The target is a bacterial NAD(P)-binding domain-containing protein.

Target sequence: MKISVWGGTGYSGGHVARVAAERGHEVTAFARTAPSDAPSDAPAHATGGVAYEVGTVLDAADRARSLDGADAVVVALSPRGDMADRMREAVTALAEDARRVGVRFGIVGGAGSLLVAEDGPRFVDTEAFAPEEAKPEALTVGAVLDDLRATPDDLDWFMVSPSPVYGAWAPGEATGSYRLGGDVLLPGTDGGPAALSGADLGAVVVDELERPAHRRARFTAAS

Starting minibinder sequence: MSRKDRIKLRWLLAGAKQFLAGMPDLNELSEEEIIEEFLEEAEKHAPYIMRWYRSLKPEDREMAVEMMKEAVREARRRAAEAADS

In silico complex, binder last:
């Protein structure tokens, strides 16, 4: 497949790009930095078989380049720094552009909009949402999910919400046997919060691209 | 320890267990060295967790260290069992 990855030099995007390239897909990673400036926290394997393009998701021509001849586009952007106030707008624009050209739209979300039980509440709205400083980012990603759910039916989108213990601080390892869920938090294996490795996140996204199972849906994963 | 601190501690411990699952050679380093490596990675990639951790009272931080040491011992037991299977 031809796959474009926005945020492909970041932690999540790097794992997606690496796994896709390892499986023989044609992968282009889009980032604001030059290809030679790969971030130090990218997986060691992120450079092999991945083409890098400089661009911003805020620019219409750059979005069009990422969609040109693509089978899918994956967004793995963080709503931090300069993107804190612009991510929702940028993702909405890219999703609409993808809809118009018939490109599948995938996005790596977060755990905050997952429900703690079938009837709610959202994880971000509970005291169990441990990193209070991450709450604005989680709310932004939750708003993105609401926006995607409101799009026309001809947009084929999916969002993967990693389980709560996820990120470069807790990388884990590839297990090859991840669990999938819907809108409700998966249980941890020892009664604590569920975790997802970066390698398994990459596998979850690429497996979904190769064998579509979630159309216009958000789903969660745990290692 | 407050209720909010107990919640954040569960988060820190889950992250430590996840880090340990990806760590090679658990028997090559002391418990203290392993925990130091984890806390260095947390500082680098999750600094808001470390700001909270540093704000703990000394007795609460000491308890957190002991819980992380137990996580190391459990990770070592699991690695030993896997090697025997």
């Amino acid at each position: 497949m031809k796959i474009s990855v926005w945020g492909g030099t970041g932690y999540s995007g790097g794992h997606v790009a690496r796994v896709a390239a390892e499986r023989g897909h044609e992968v282009t990673a889009f980032a604001r930095t030059a290809p030679s400036d790969a971030p130090s926290d990218a997986p060691a394997h992120a450079t092999g078989g991945v083409a890098y393009e400089v661009g911003t998701v805020l620019d219409a021509a750059d979005r069009a380049r990422s969609l040109d001849g693509a089978d899918a586009v994956v967004v793995a952007l963080s709503p931090r720094g300069d993107m804190a106030d612009r991510m929702r707008e940028a993702v909405t624009a890219l999703a609409e552009d993808a809809r118009r050209v018939g490109v599948r739209f995938g996005i790596v979300g977060g755990a905050g909009s997952l429900l703690v039980a079938e009837d709610g509440p959202r994880f971000v709205d509970t005291e169990a949402f441990a990193p209070e400083e991450a709450k604005p980012e989680a709310l932004t990603v939750g708003a993105v999910l609401d926006d995607l759910r409101a799009t026309p039916d001809d947009l084929d989108w999916f969002m993967v919400s990693p389980s709560p213990v996820y990120g470069a601080w807790a990388p884990g390892e590839a297990t090859g046997s991840y669990r999938l869920g819907g809108d409700v938090l998966l249980p941890g294996t020892d009664g604590g919060p569920a975790a997802l490795s970066g390698a398994d996140l990459g596998a979850v996204v690429v497996d979904e691209l190769e064998r579509p199972a979630h159309r216009r849906a958000r789903f969660t994963a745990a290692s | 320890m407050s209720r909010k601190d107990r919640i954040k501690l569960r988060w820190l411990l889950a992250g430590a267990k996840q880090f340990l699952a990806g760590m090679p050679d658990l028997n090559e380093l002391s418990e203290e060295e392993i925990i130091e490596e984890f806390l260095e990675e947390a500082e680098k990639h999750a600094p808001y967790i470390m700001r909270w951790y540093r704000s703990l009272k000394p007795e609460d931080r000491e308890m957190a260290v002991e819980m992380m040491k137990e996580a190391v011992r459990e990770a070592r037991r699991r690695a030993a069992e896997a090697a025997d299977s």

All structures and binding effects here are computed rather than measured, so they may be mistaken.

The first variant changes R to M at position 51, in the binder's third helix, where the arginine only grazes the target's E133. The modelled interaction gets weaker, and the starting design remains the baseline. M51 finds no lasting partner, so a positive charge near E133 may help even without close contact.

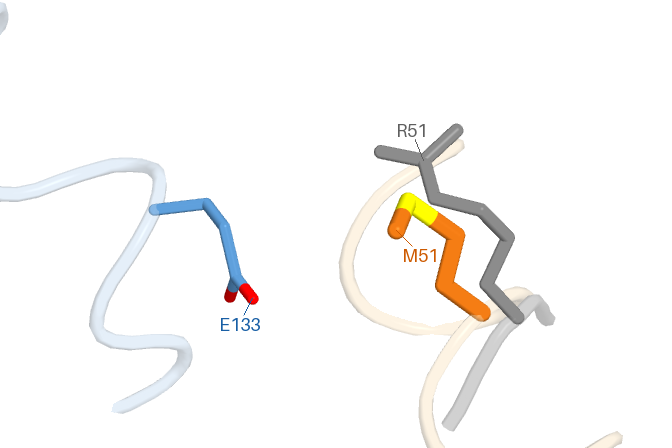
R to M at position 51 near the target's E133, with the old side chain gray, the new one orange and target residues blue. In every panel, a dashed line is a polar contact in that particular model; the text goes by what most predictions agree on, which may be fewer bonds.

In the second helix, the binder's F38 rests against the target's W169. Mutating F to Y at position 38 comes out behind in the prediction. Y38 still meets W169, but the binder's I49 loses that contact, and its Q18 loses a hydrogen bond to the backbone of target L196. The added hydroxyl may disturb a close hydrophobic fit.

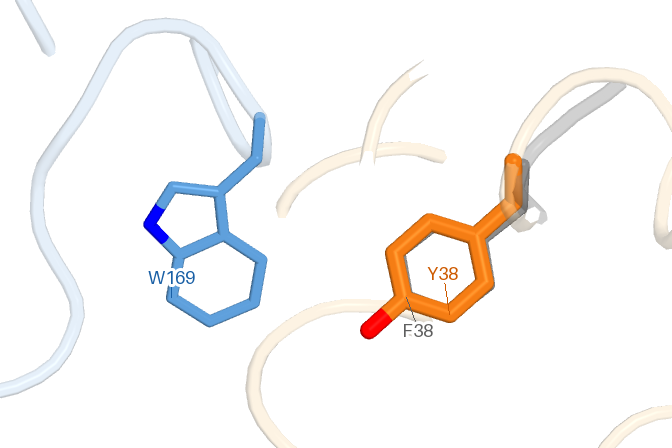
F to Y at position 38, with the target's W169.

The next variant pairs Q to Y at position 18 with F to S at position 38. Q18, in the first helix, lies against the target's A170, G172 and A195 and hydrogen-bonds to L196, while F38 touches W169. The result is far inferior by the score. The binder cannot be placed reliably, so there are no contacts to explain the loss or assign it to either mutation.

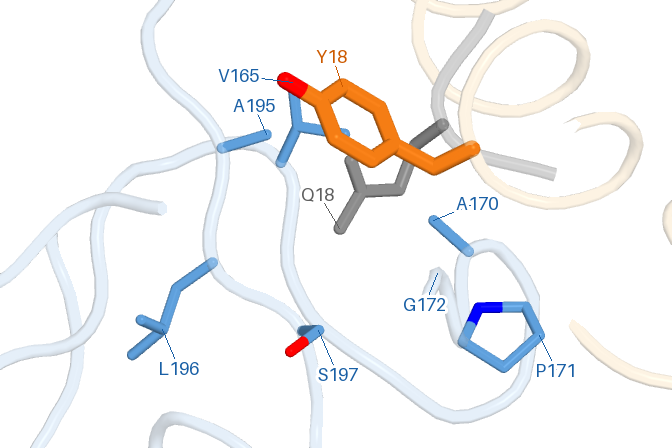
Q to Y at position 18, with target residues including A170, G172, A195 and L196.

A to L at position 42 enlarges a second-helix residue that scarcely reaches the target's W169. The modelled interaction gets stronger, and this variant becomes the baseline. L42 now sits against W169, and probably fills spare room beside the ring with nonpolar surface. The binder's W11 also trades contact with the target's A130 and P131 for P193.

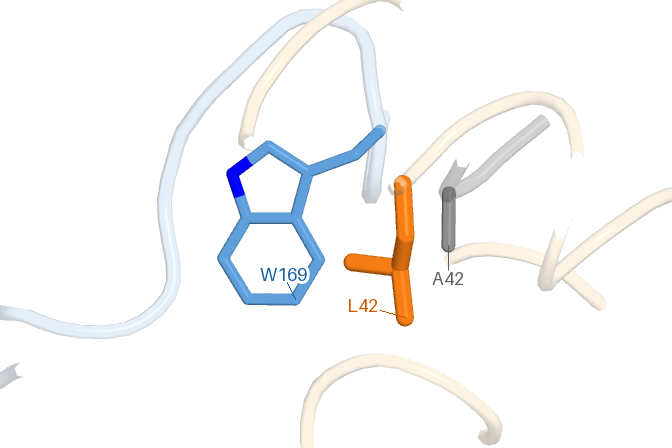
A to L at position 42, with the target's W169.

In this baseline, the binder's Q18 touches the target's A170, G172 and A195, and its backbone hydrogen-bonds to that of G172. With Q to V at position 18, the design comes out far behind in the prediction. V18 keeps the backbone bond, but its packing shrinks to A170 alone. A short, branched side chain seems unable to span this loop surface.

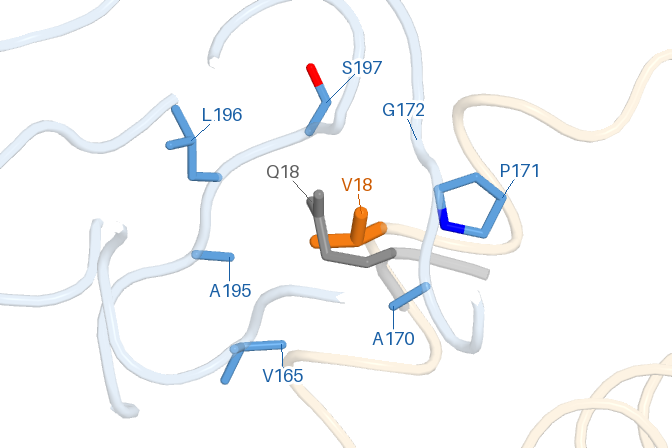
Q to V at position 18, with target residues including A170, G172 and A195.

Two first-helix mutations come together: I to L at position 7 and K to H at position 17. I7 touches the target's A128, and K17 forms a salt bridge with its D190. The pair is inferior by the score. L7 shifts to target E127, and H17 has no stable partner. Losing the bridge is a plausible cause, since histidine is shorter and mostly uncharged, but neither mutation is tested alone.

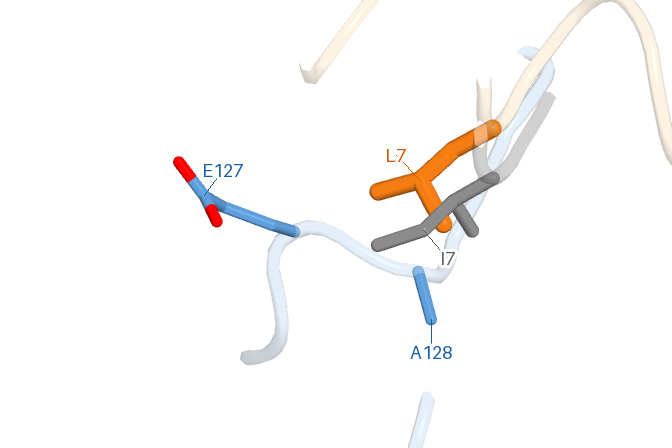
I to L at position 7, with the target's E127 and A128.

R to V at position 51 replaces an arginine that, in the current baseline, forms a salt bridge with the target's E133. The modelled interaction weakens. V51 makes no consistent contact, and the other contacts are unchanged. As with methionine, the missing charge is a likely cost.

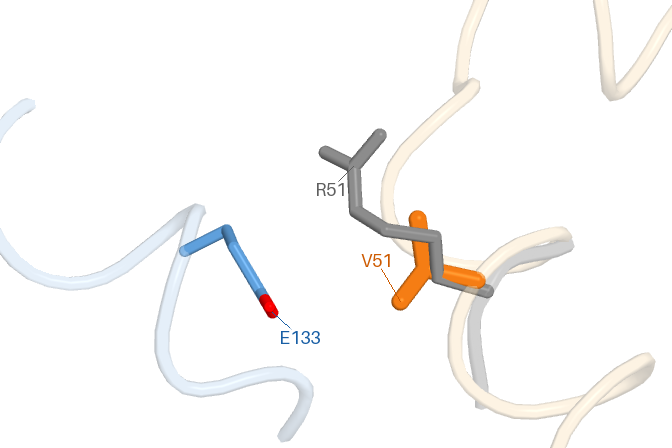
R to V at position 51, with the target's E133.

Another variant combines K to R at position 17 with F to M at position 38, altering partners of the target's D190 and W169, respectively. It falls behind the baseline in the prediction. R17 only brushes D190 despite keeping the charge, and M38 has no lasting hold on W169. Either loss could be responsible.

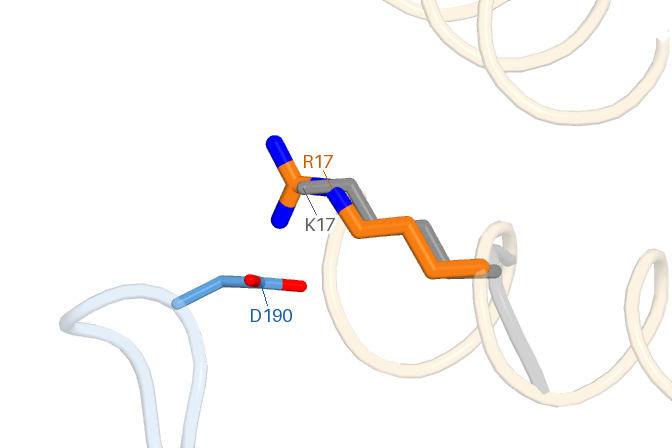
K to R at position 17, with the target's D190.

Q to R at position 18 comes with A to S at position 21. Q18 lies along the target's A170, G172 and A195, while A21 just reaches its G172 and E173. By the score, this variant is inferior. R18 retains the glutamine's contacts and S21 settles against E173, so the contacts do not explain the decline.

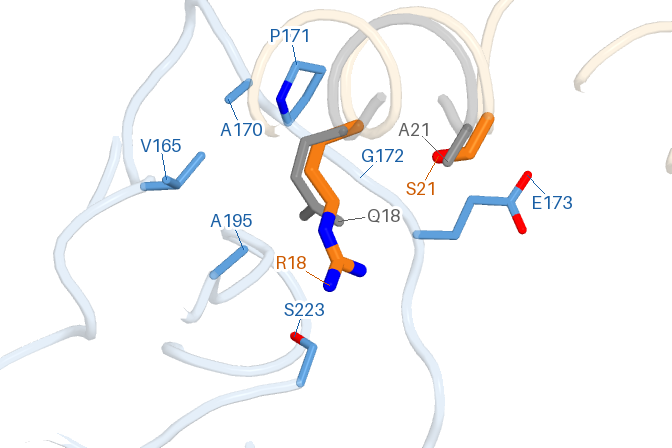
Q to R at position 18 and A to S at position 21, with target residues including A170, G172, E173 and A195.

The binder's W11 nestles among the target's F123, P164 and P193, and its I49 leans on target W169. Changing W to L at position 11 and I to F at position 49 leaves the modelled interaction about the same, and the baseline stays. L11 keeps only P193, while F49 still meets W169. Tryptophan's full bulk may be unnecessary, though the two mutations could offset each other.

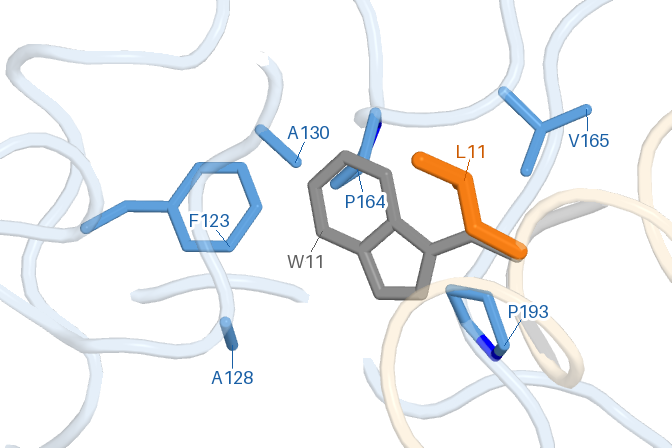
W to L at position 11, with target residues including F123, P164 and P193.

G to A at position 15 adds a methyl group where the first helix skims the target's V165, W169 and A170. This comes out behind in the prediction. A15 touches W169, but the binder's F38 and A46 no longer do. Even one methyl appears to crowd the arrangement around that ring.

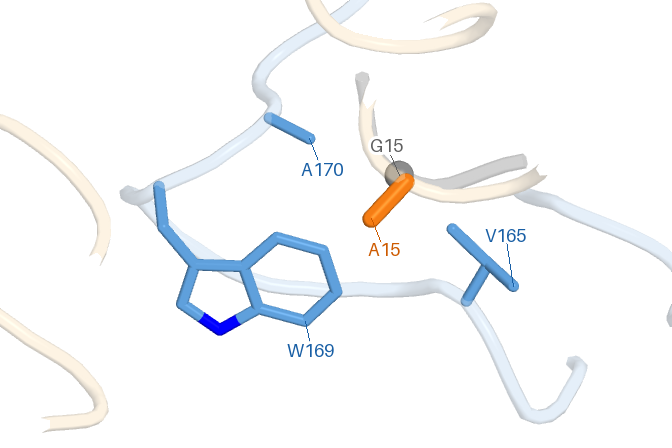
G to A at position 15, with the target's V165, W169 and A170.

Next, W to F at position 11 is joined by Y to P at position 48. W11 contacts the target's F123, P164 and P193, and Y48 contacts its P131, E133 and A134. The modelled interaction gets much stronger, and both mutations join L42 in the baseline. F11 keeps the tryptophan's partners, while P48 keeps P131 and E133. The smaller ring may fit the nonpolar patch more easily, and proline may steady the start of the third helix, but their contributions cannot be separated.

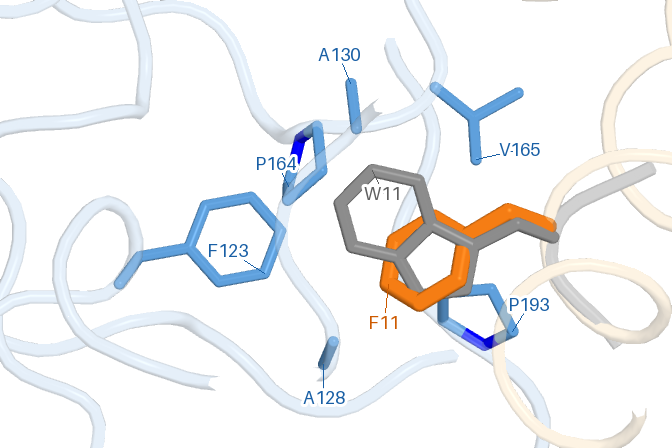
W to F at position 11, with target residues including F123, P164 and P193.

L to F at position 42 puts an aromatic ring where leucine meets the target's W169. The variant is far inferior by the score. F42 still touches W169, but the binder's F38 and A46 lose it, and F11 loses target F123. The larger, stiffer side chain probably displaces its neighbours.

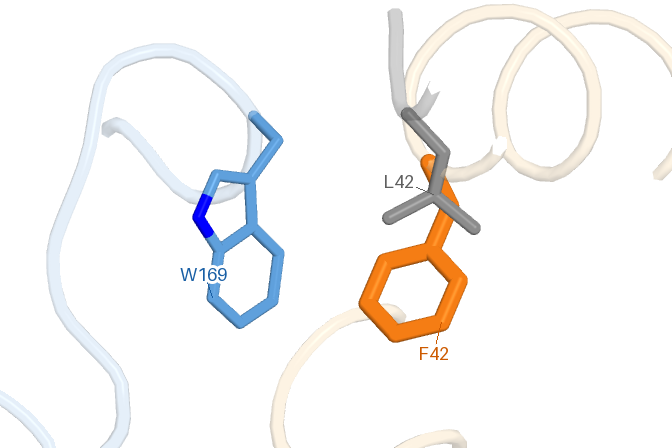
L to F at position 42, with the target's W169.

I to F at position 49 now appears alone, again replacing an isoleucine that lies against the target's W169. The prediction is essentially level, so the baseline keeps I49. F49 makes the same contact, suggesting that this side of W169 has room for either hydrophobic shape.

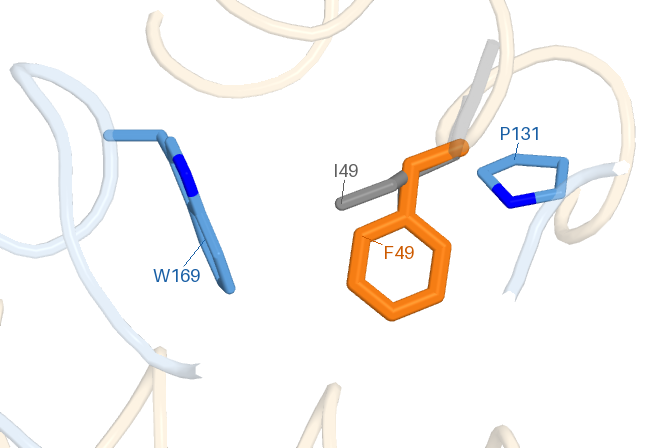
I to F at position 49, with the target's P131 and W169.

L to K at position 42 is paired with R to K at position 51. L42 adjoins the target's W169, while R51 both rests on and forms a salt bridge with its E133. The modelled interaction becomes much weaker. K42 stays beside W169, but the binder's A46 and I49 lose contact with it, and K51 does not maintain the bridge. A charge in the hydrophobic cluster and lysine's shorter reach at position 51 could both contribute.

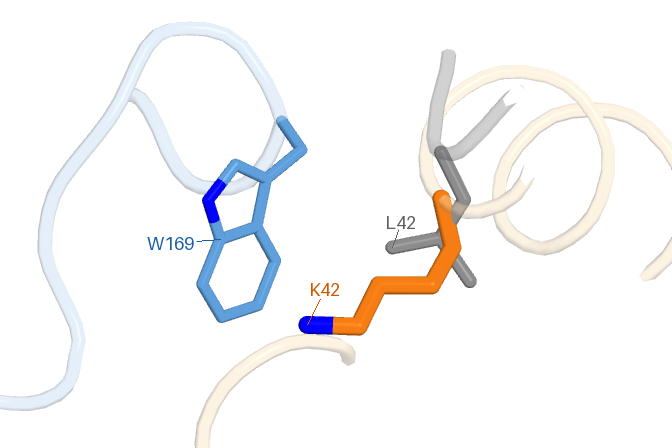
L to K at position 42, with the target's W169.

The binder's F19, in the first helix, lies against the target's P171. F to L at position 19 comes out behind in the prediction. L19 still touches P171, so the contacts alone give no explanation, though an aromatic face may suit the proline ring better.

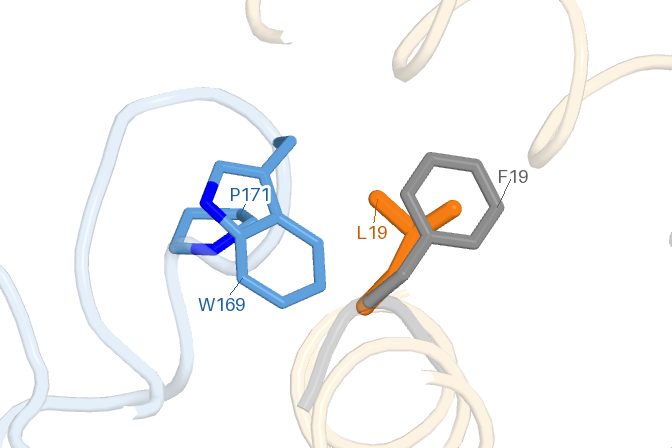
F to L at position 19, with the target's W169 and P171.

The best design overall carries W to F at position 11, A to L at position 42 and Y to P at position 48. It comes out far ahead of the start in the prediction, with a confidently modelled interface.

Final sequence: MSRKDRIKLRFLLAGAKQFLAGMPDLNELSEEEIIEEFLEELEKHAPPIMRWYRSLKPEDREMAVEMMKEAVREARRRAAEAADS

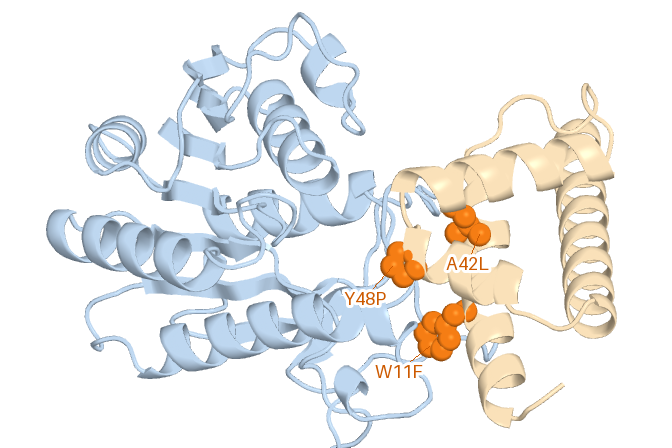
The final complex, with the target pale blue, the binder pale orange and side chains that differ from the start as orange spheres.

The predictions favor a closely fitted, largely hydrophobic cluster around the target's W169, built from the binder's F38, L42, H45, A46 and I49. Leucine suits position 42 better than alanine or phenylalanine, position 38 does best with phenylalanine, and position 49 accepts isoleucine or phenylalanine. Glycine at position 15 appears to leave the cluster the room it needs.

Elsewhere, they favor binder F11 against the target's F123, P164 and P193, together with binder P48 against the target's P131 and E133. The binder also does best keeping Q18 along target A170, G172 and A195, an aromatic F19 on target P171, and the positive K17 and R51 opposite target D190 and E133. The changes to avoid are extra bulk at positions 15 and 42, a short branched residue at 18, loss of the arginine at 51 and, more tentatively, polar or charged groups at 38 and 42.